The target is a metalloregulator ArsR/SmtB family transcription factor: MAAAKDITGAAAGMVENVGTASNLLKALANENRLRLLCLLAKGERSVTELETTLALRQPTVSQQLARLKADDLVAHRRQGKTIYYSLVSEEARRLMMALDKLFCFCTPGAKRSKRARAPRAAAR

The starting binder is a nanobody, numbered sequentially along its chain: EVQLVESGGGLVQAGGSLRLSCVASGITIGLNSMAWYRQPPGNERDWVATIIGSYTTYADSVKGRFTVSRDNAKNTLYLQMNSLEPEDTATYYCWDPKRGIWGQGTLVTVSS

Nothing here is measured: all structures and effects on binding are a model's predictions.

The first mutant changes the binder's tyrosine 55 to histidine in CDR2 and proline 97 to valine in CDR3, residues that rest on the target's Arg93 and Val88, respectively. The pair is predicted to be very harmful. No reliable binding pose emerges, so contacts cannot show which edit is responsible.

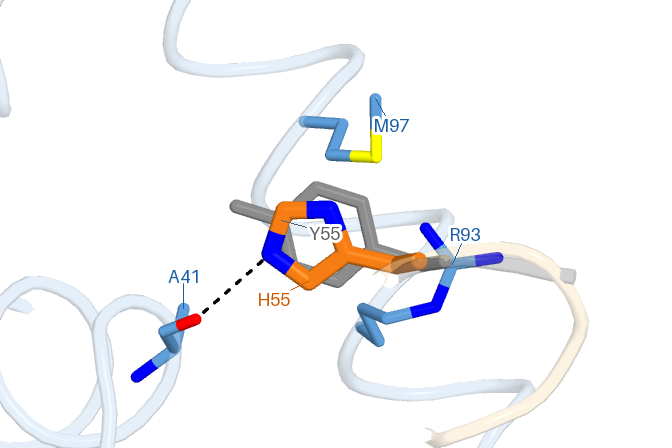
Tyrosine 55 to histidine near target Ala41, Arg93 and Met97, with the old side chain gray, the new one orange and target residues blue. These views use one predicted model apiece and draw its polar contacts as dashes; the description keeps to bonds found in a majority of the models.

Serine 33 to arginine alters a CDR1 contact with target Val88, while tyrosine 55 to aspartate replaces the ring against target Arg93. The modelled interaction gets much weaker, and the binder's placement becomes uncertain. Arginine may crowd Val88, and aspartate may be a poor substitute for a broad packing surface.

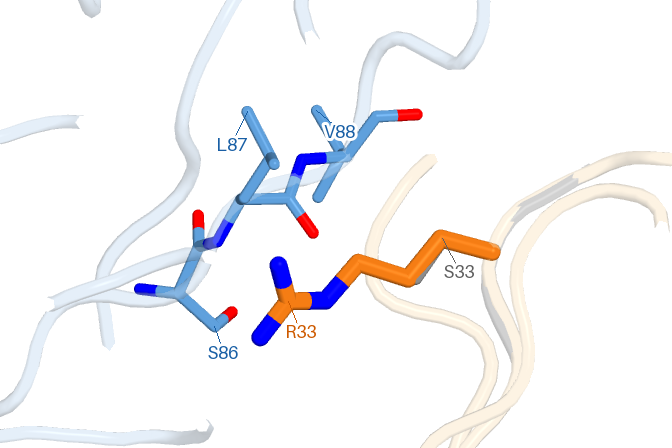
Serine 33 to arginine, overlaid on the earlier pose beside target Ser86, Leu87 and Val88.

In CDR2, Ile52 lies against target Leu87 and Glu90, and Thr57 against target Lys42. Changing isoleucine 52 to valine and threonine 57 to aspartate is expected to reduce affinity sharply. Aspartate could in principle pair with the lysine, but there is no credible complex in which to check.

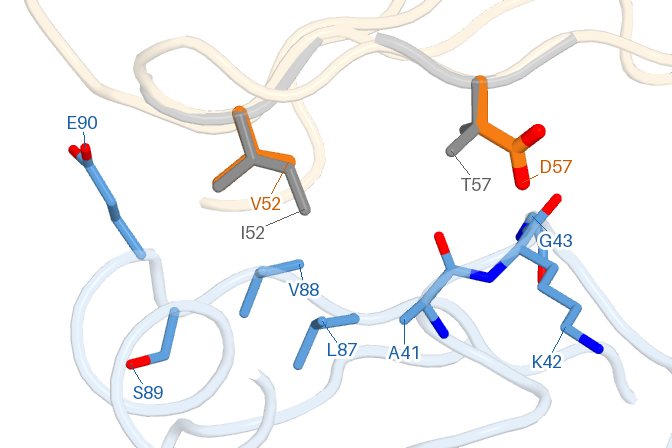
Isoleucine 52 to valine and threonine 57 to aspartate, overlaid on the earlier pose near target Lys42, Leu87 and Glu90.

Serine 33 to alanine and, in CDR3, lysine 98 to arginine change two residues that touch target Val88. This mutant is predicted to be helpful and becomes the working design. Both new side chains keep that contact, and Arg98 adds a hydrogen bond to the backbone of target Asp72. The gain may come from that bond, from alanine's better match to a nonpolar valine, or from both.

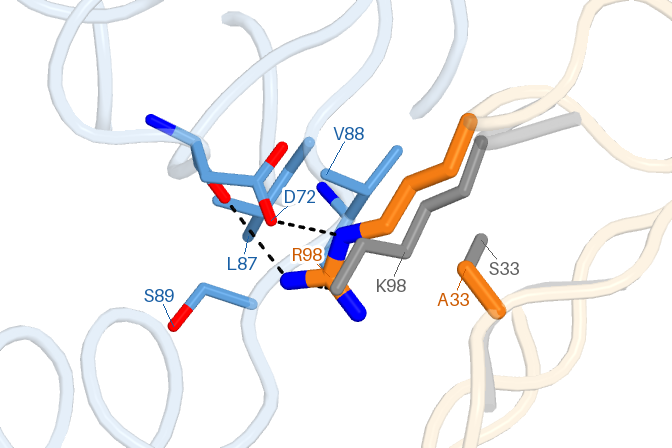
Serine 33 to alanine and lysine 98 to arginine, with target Asp72 and Val88.

Glycine 53 to alanine comes with tyrosine 55 to alanine. In the working design, Gly53 of CDR2 grazes target Glu90, while Tyr55 leans on target Arg93 and hydrogen-bonds to the backbone of target Ala41. The edits are predicted to be severely damaging, leaving no dependable pose. Loss of the ring or of glycine's backbone freedom could account for this.

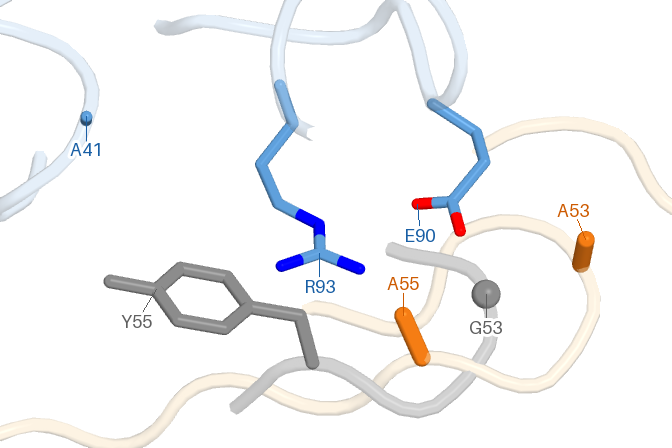
Glycine 53 and tyrosine 55, each changed to alanine, with target Ala41, Glu90 and Arg93.

The next mutant combines isoleucine 52 to valine with arginine 98 to threonine. Ile52 touches target Leu87, Val88 and Glu90, and Arg98 reaches target Asp72 and Val88. Affinity is expected to fall steeply, and the model cannot place the binder with confidence. Threonine is probably too short to reach Asp72, though valine is equally suspect.

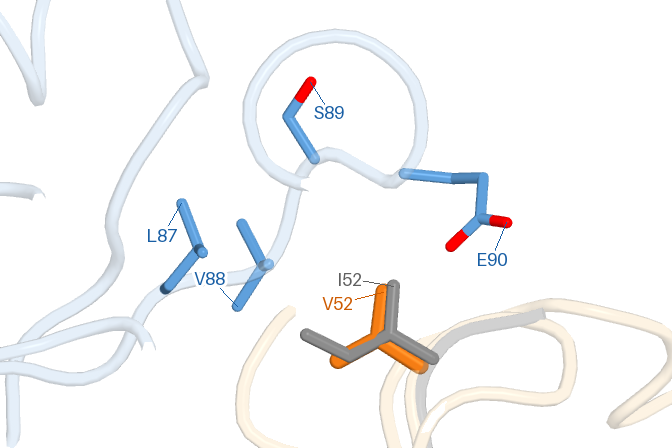
Isoleucine 52 to valine beside target Leu87, Val88 and Glu90.

Isoleucine 52 to phenylalanine and glycine 53 to leucine enlarge neighbours that face the target's stretch from Leu87 to Glu90. The combination is predicted to be very harmful. With no trustworthy pose, overcrowding is only a plausible guess.

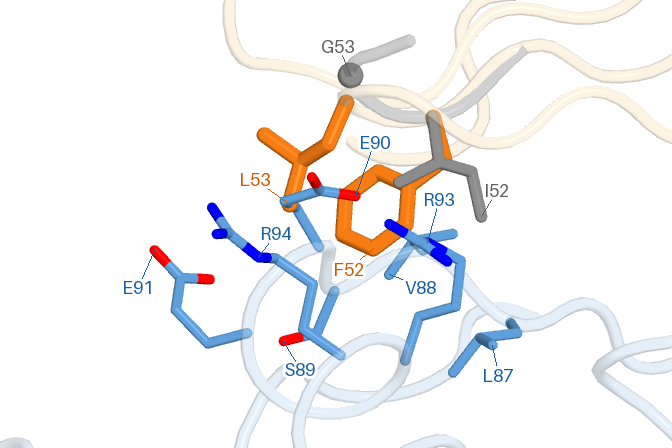
Isoleucine 52 to phenylalanine and glycine 53 to leucine, overlaid on the earlier pose near target Leu87, Glu90 and Arg93.

Tyrosine 55 to serine removes the ring touching target Ala41 and Arg93, while threonine 57 to tryptophan adds one at the contact with target Lys42. The modelled interaction becomes far weaker. Trp57 lies against Lys42 and Arg93, but Ser55 only brushes target Glu90 and Arg93. The new ring apparently cannot stand in for the old one.

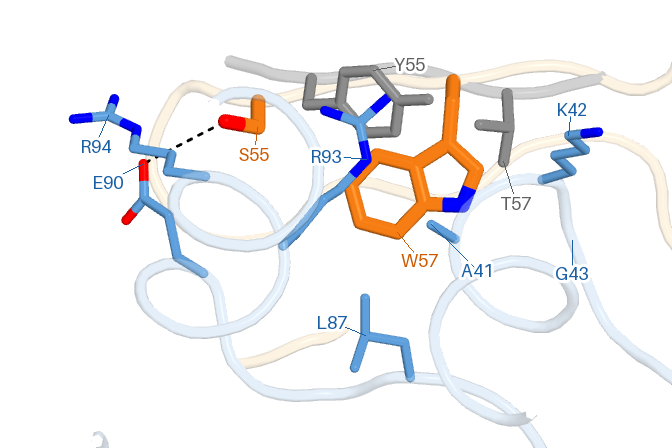
Tyrosine 55 to serine and threonine 57 to tryptophan, with target Ala41, Lys42 and Arg93.

Isoleucine 52 to proline and tyrosine 55 to aspartate alter the contacts with target Leu87, Val88 and Glu90 and with target Ala41 and Arg93, respectively. They are expected to reduce affinity greatly, and no convincing complex results. Proline may distort CDR2, while aspartate again gives up the ring's surface.

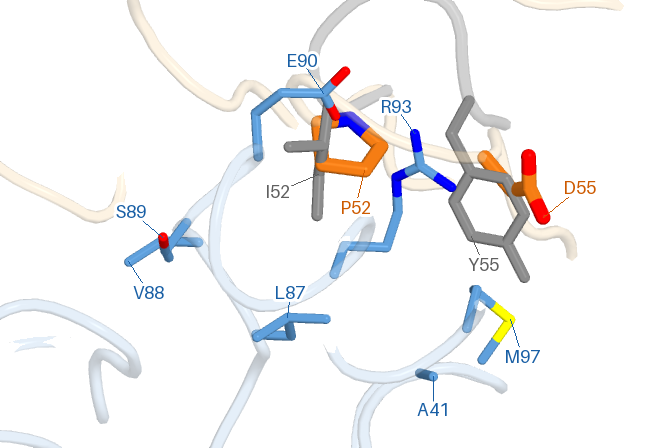
Isoleucine 52 to proline and tyrosine 55 to aspartate, overlaid on the earlier pose near target Ala41, Val88 and Arg93.

Tyrosine 55 to leucine replaces the partner of target Ala41 and Arg93, and proline 97 to leucine replaces a partner of target Val88. The mutant is expected to enhance affinity, and both edits join the working design. Leu55 gives up the Ala41 hydrogen bond but lies against target Arg93 and Arg94, Leu97 stays on Val88, and binder Ser54 gains a hydrogen bond to Arg94. Leucine plausibly suits the arginines' hydrocarbon stems, although neither edit can be credited alone.

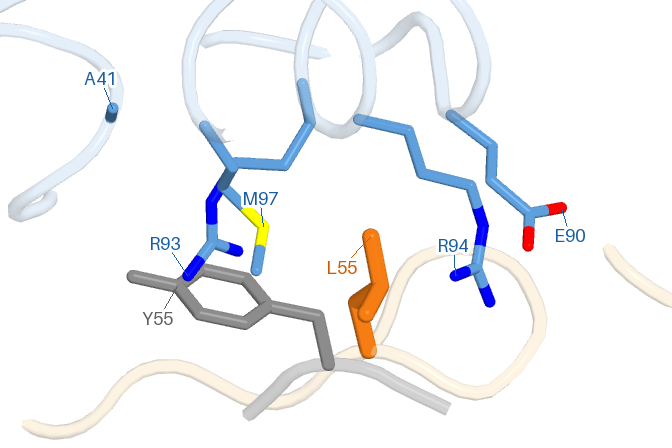
Tyrosine 55 to leucine, with target Ala41, Arg93 and Arg94.

Ile52 now touches target Val88 and Glu90, and Leu55 spans the two target arginines. Changing isoleucine 52 to leucine and leucine 55 to tryptophan is predicted to be tolerated, without a gain, so the working design stays. Leu52 adds target Leu87, Ser89 and Arg93 to its contacts, and binder Thr57 hydrogen-bonds to the backbone of target Lys42. However, Trp55 keeps only Arg93, and Ser54 loses its bond to Arg94. Gains and losses seem to cancel.

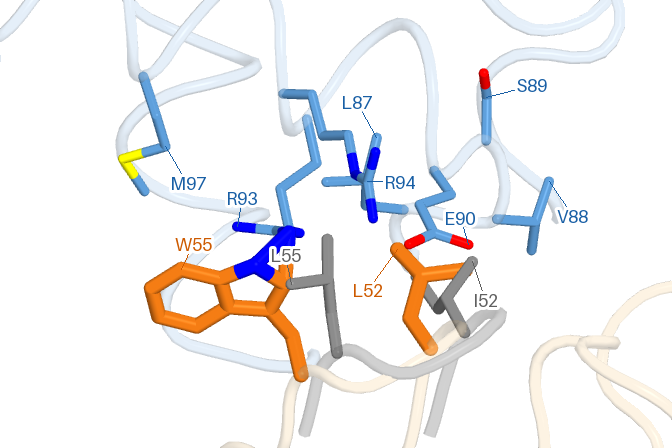
Isoleucine 52 to leucine and leucine 55 to tryptophan, with target Val88, Glu90, Arg93 and Arg94.

Isoleucine 52 to valine, at the contact with target Val88 and Glu90, is paired with threonine 57 to arginine. In the working design, Thr57 rests on target Lys42 and hydrogen-bonds to target Arg93. The pair is predicted to be highly damaging, with no well-defined pose. Those positive neighbours may repel arginine, but every mutant carrying Val52 has also fared badly.

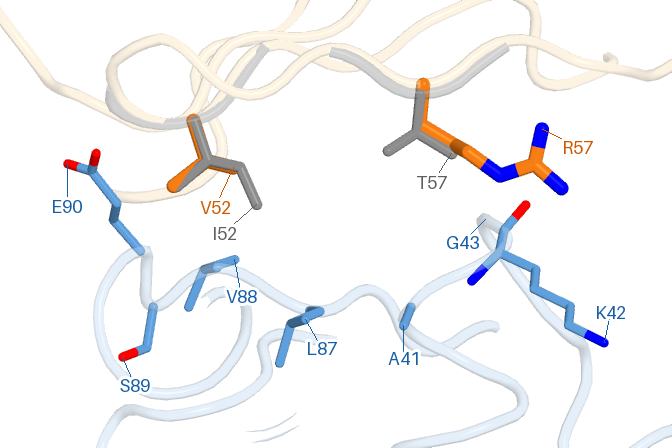
Isoleucine 52 to valine and threonine 57 to arginine, overlaid on the earlier pose near target Lys42, Val88 and Glu90.

Serine 54 to phenylalanine and leucine 55 to threonine change the CDR2 hydrogen bond to target Arg94 and the packing against target Arg93 and Arg94. The modelled interaction gets weaker. Phe54 merely skims target Glu90, and Thr55 retains only Arg93, so losing hold of Arg94 is a likely cause.

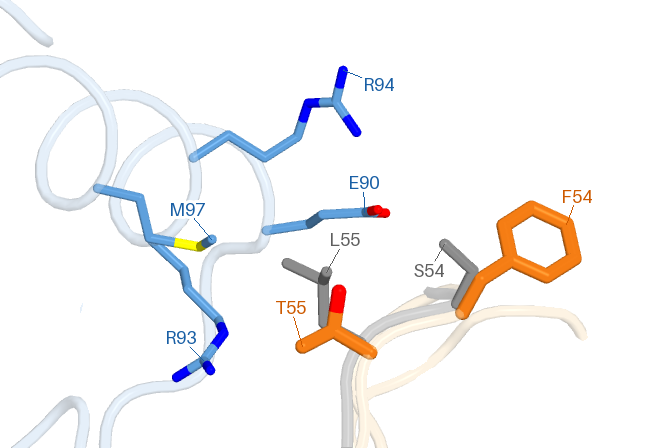
Serine 54 to phenylalanine and leucine 55 to threonine, with target Glu90, Arg93 and Arg94.

Glycine 53 to histidine adds a side chain at a glancing contact with target Glu90, and threonine 57 to tryptophan replaces the partner of target Lys42 and Arg93. A large loss of affinity is expected. His53 presses against Glu90 and hydrogen-bonds to it, yet Trp57 keeps only packing against Arg93, and the framework's Tyr37 loses its hydrogen bond to target Arg77. The added bulk may shift the whole binder, trading a local gain for losses elsewhere.

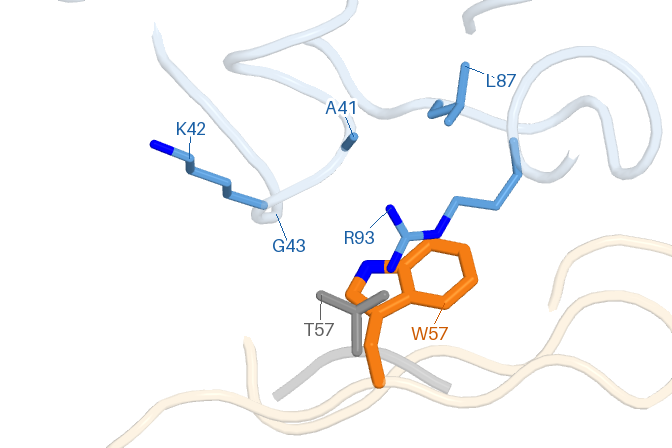
Threonine 57 to tryptophan, with target Lys42, Gly43 and Arg93.

Glycine 53 to tyrosine, beside target Glu90, accompanies arginine 98 to leucine. Arg98 now lies against target Asp72 and Val88, hydrogen-bonds to both backbones and forms a salt bridge with Asp72. The mutant is predicted to be very harmful and has no reliable placement. Leucine's side chain cannot supply those polar interactions, and tyrosine may not fit at position 53.

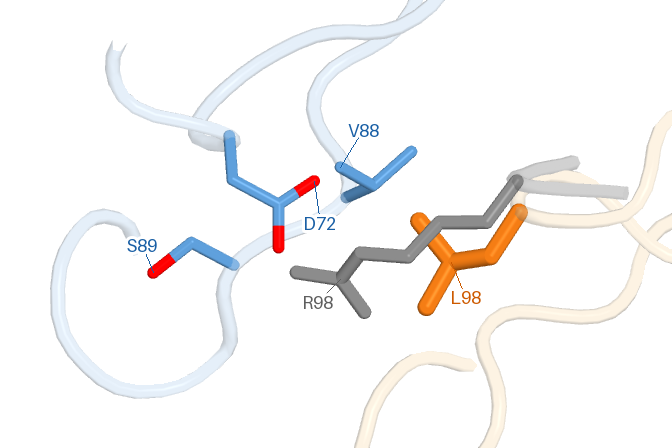
Arginine 98 to leucine, overlaid on the earlier pose near target Asp72, Val88 and Ser89.

Isoleucine 52 to leucine revisits the contact with target Val88 and Glu90, together with tyrosine 58 to phenylalanine, at a CDR2 position that hardly reaches target Lys42. The edits are predicted to be harmless but bring no advantage and are not kept. Leu52 additionally touches target Leu87 and Arg93, while Phe58 makes no lasting contact. Leucine probably serves because it matches isoleucine in size and hydrophobicity.

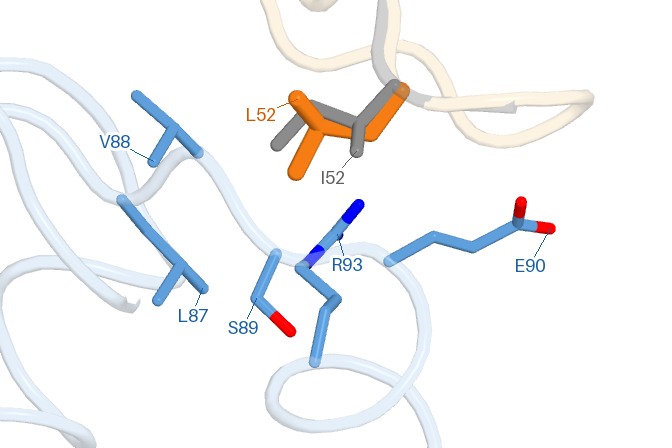
Isoleucine 52 to leucine, with the old binder overlaid on the new pose near target Leu87, Val88, Glu90 and Arg93.

Glycine 53 to arginine and leucine 97 to tyrosine change the residues beside target Glu90 and Val88, respectively. The modelled interaction weakens greatly, and no clear pose remains. Any attraction between arginine and Glu90 may be outweighed by extra bulk at either site.

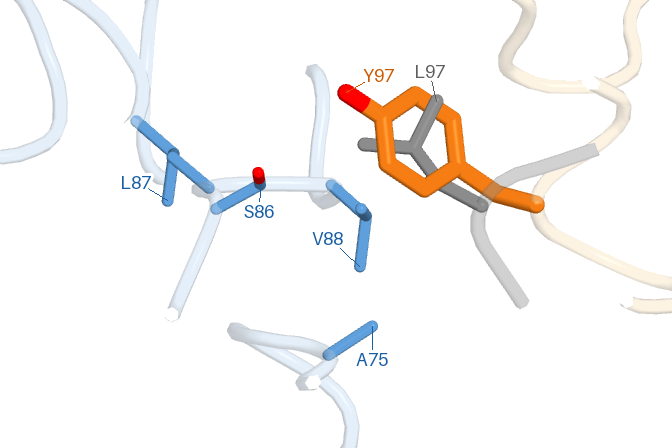
Leucine 97 to tyrosine, with target Ala75, Ser86 and Val88.

Isoleucine 52 to threonine puts a hydroxyl at the contact with target Val88 and Glu90, while threonine 57 to leucine removes one beside target Lys42 and Arg93. This exchange is expected to reduce affinity severely. The binding geometry is unresolved, but less nonpolar surface at 52 and no side-chain hydrogen bond at 57 could both contribute.

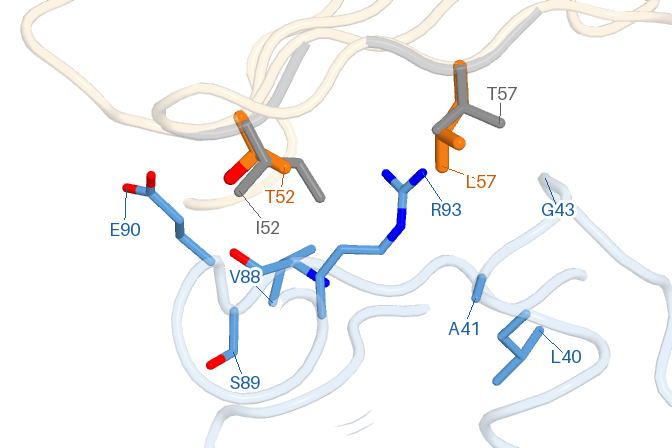
Isoleucine 52 to threonine and threonine 57 to leucine, overlaid on the earlier pose near target Val88, Glu90 and Arg93.

Glycine 53 to phenylalanine, next to target Glu90, is combined with tryptophan 95 to isoleucine, where CDR3 lies against target Arg77. These edits are predicted to be strongly damaging, and the model finds no secure pose. Isoleucine lacks the flat aromatic face that suits arginine, though replacing Gly53 might be enough to explain the loss.

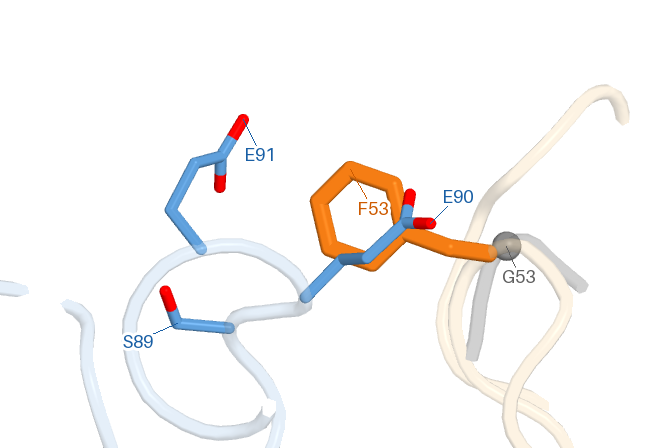
Glycine 53 to phenylalanine, overlaid on the earlier pose near target Ser89, Glu90 and Glu91.

The best design overall carries serine 33 to alanine, tyrosine 55 to leucine, proline 97 to leucine and lysine 98 to arginine. It is predicted to be far better than the start, and its interface is modelled with moderate confidence.

Its sequence is: EVQLVESGGGLVQAGGSLRLSCVASGITIGLNAMAWYRQPPGNERDWVATIIGSLTTYADSVKGRFTVSRDNAKNTLYLQMNSLEPEDTATYYCWDLRRGIWGQGTLVTVSS

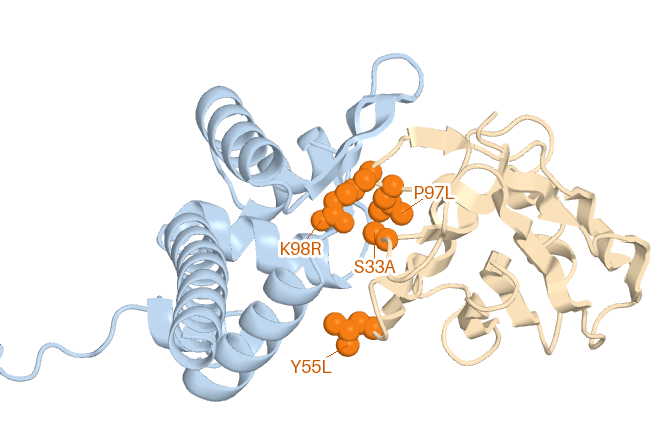
The whole final complex, with the target pale blue, the binder pale orange and side chains that differ from the start as orange spheres.

Against this target, the predictions favor nonpolar packing around its Val88, supplied by a small alanine at binder position 33, isoleucine or leucine at 52 and leucine at 97, with arginine at 98 reaching target Asp72. On the helix bearing target Arg93 and Arg94, they favor a sizeable hydrophobic residue at 55, such as leucine or tryptophan, flanked by the small hydrogen-bonding Ser54 and Thr57.

The favored design also retains the binder's aromatic Tyr37, Trp95 and Trp102 around target Arg77. Tyr37 and Trp47 meet the target's Glu44, while the binder's own Glu44 and Arg45 hydrogen-bond to target Gln79. Of these binder residues, only Trp95 is ever edited.

Because all edits come in pairs, preferences at single positions remain inferences. Within that limit, the predictions favor keeping glycine at 53 and avoiding smaller or aromatic residues at 52, small or polar ones at 55, bulky or charged ones at 57, and short uncharged ones at 98.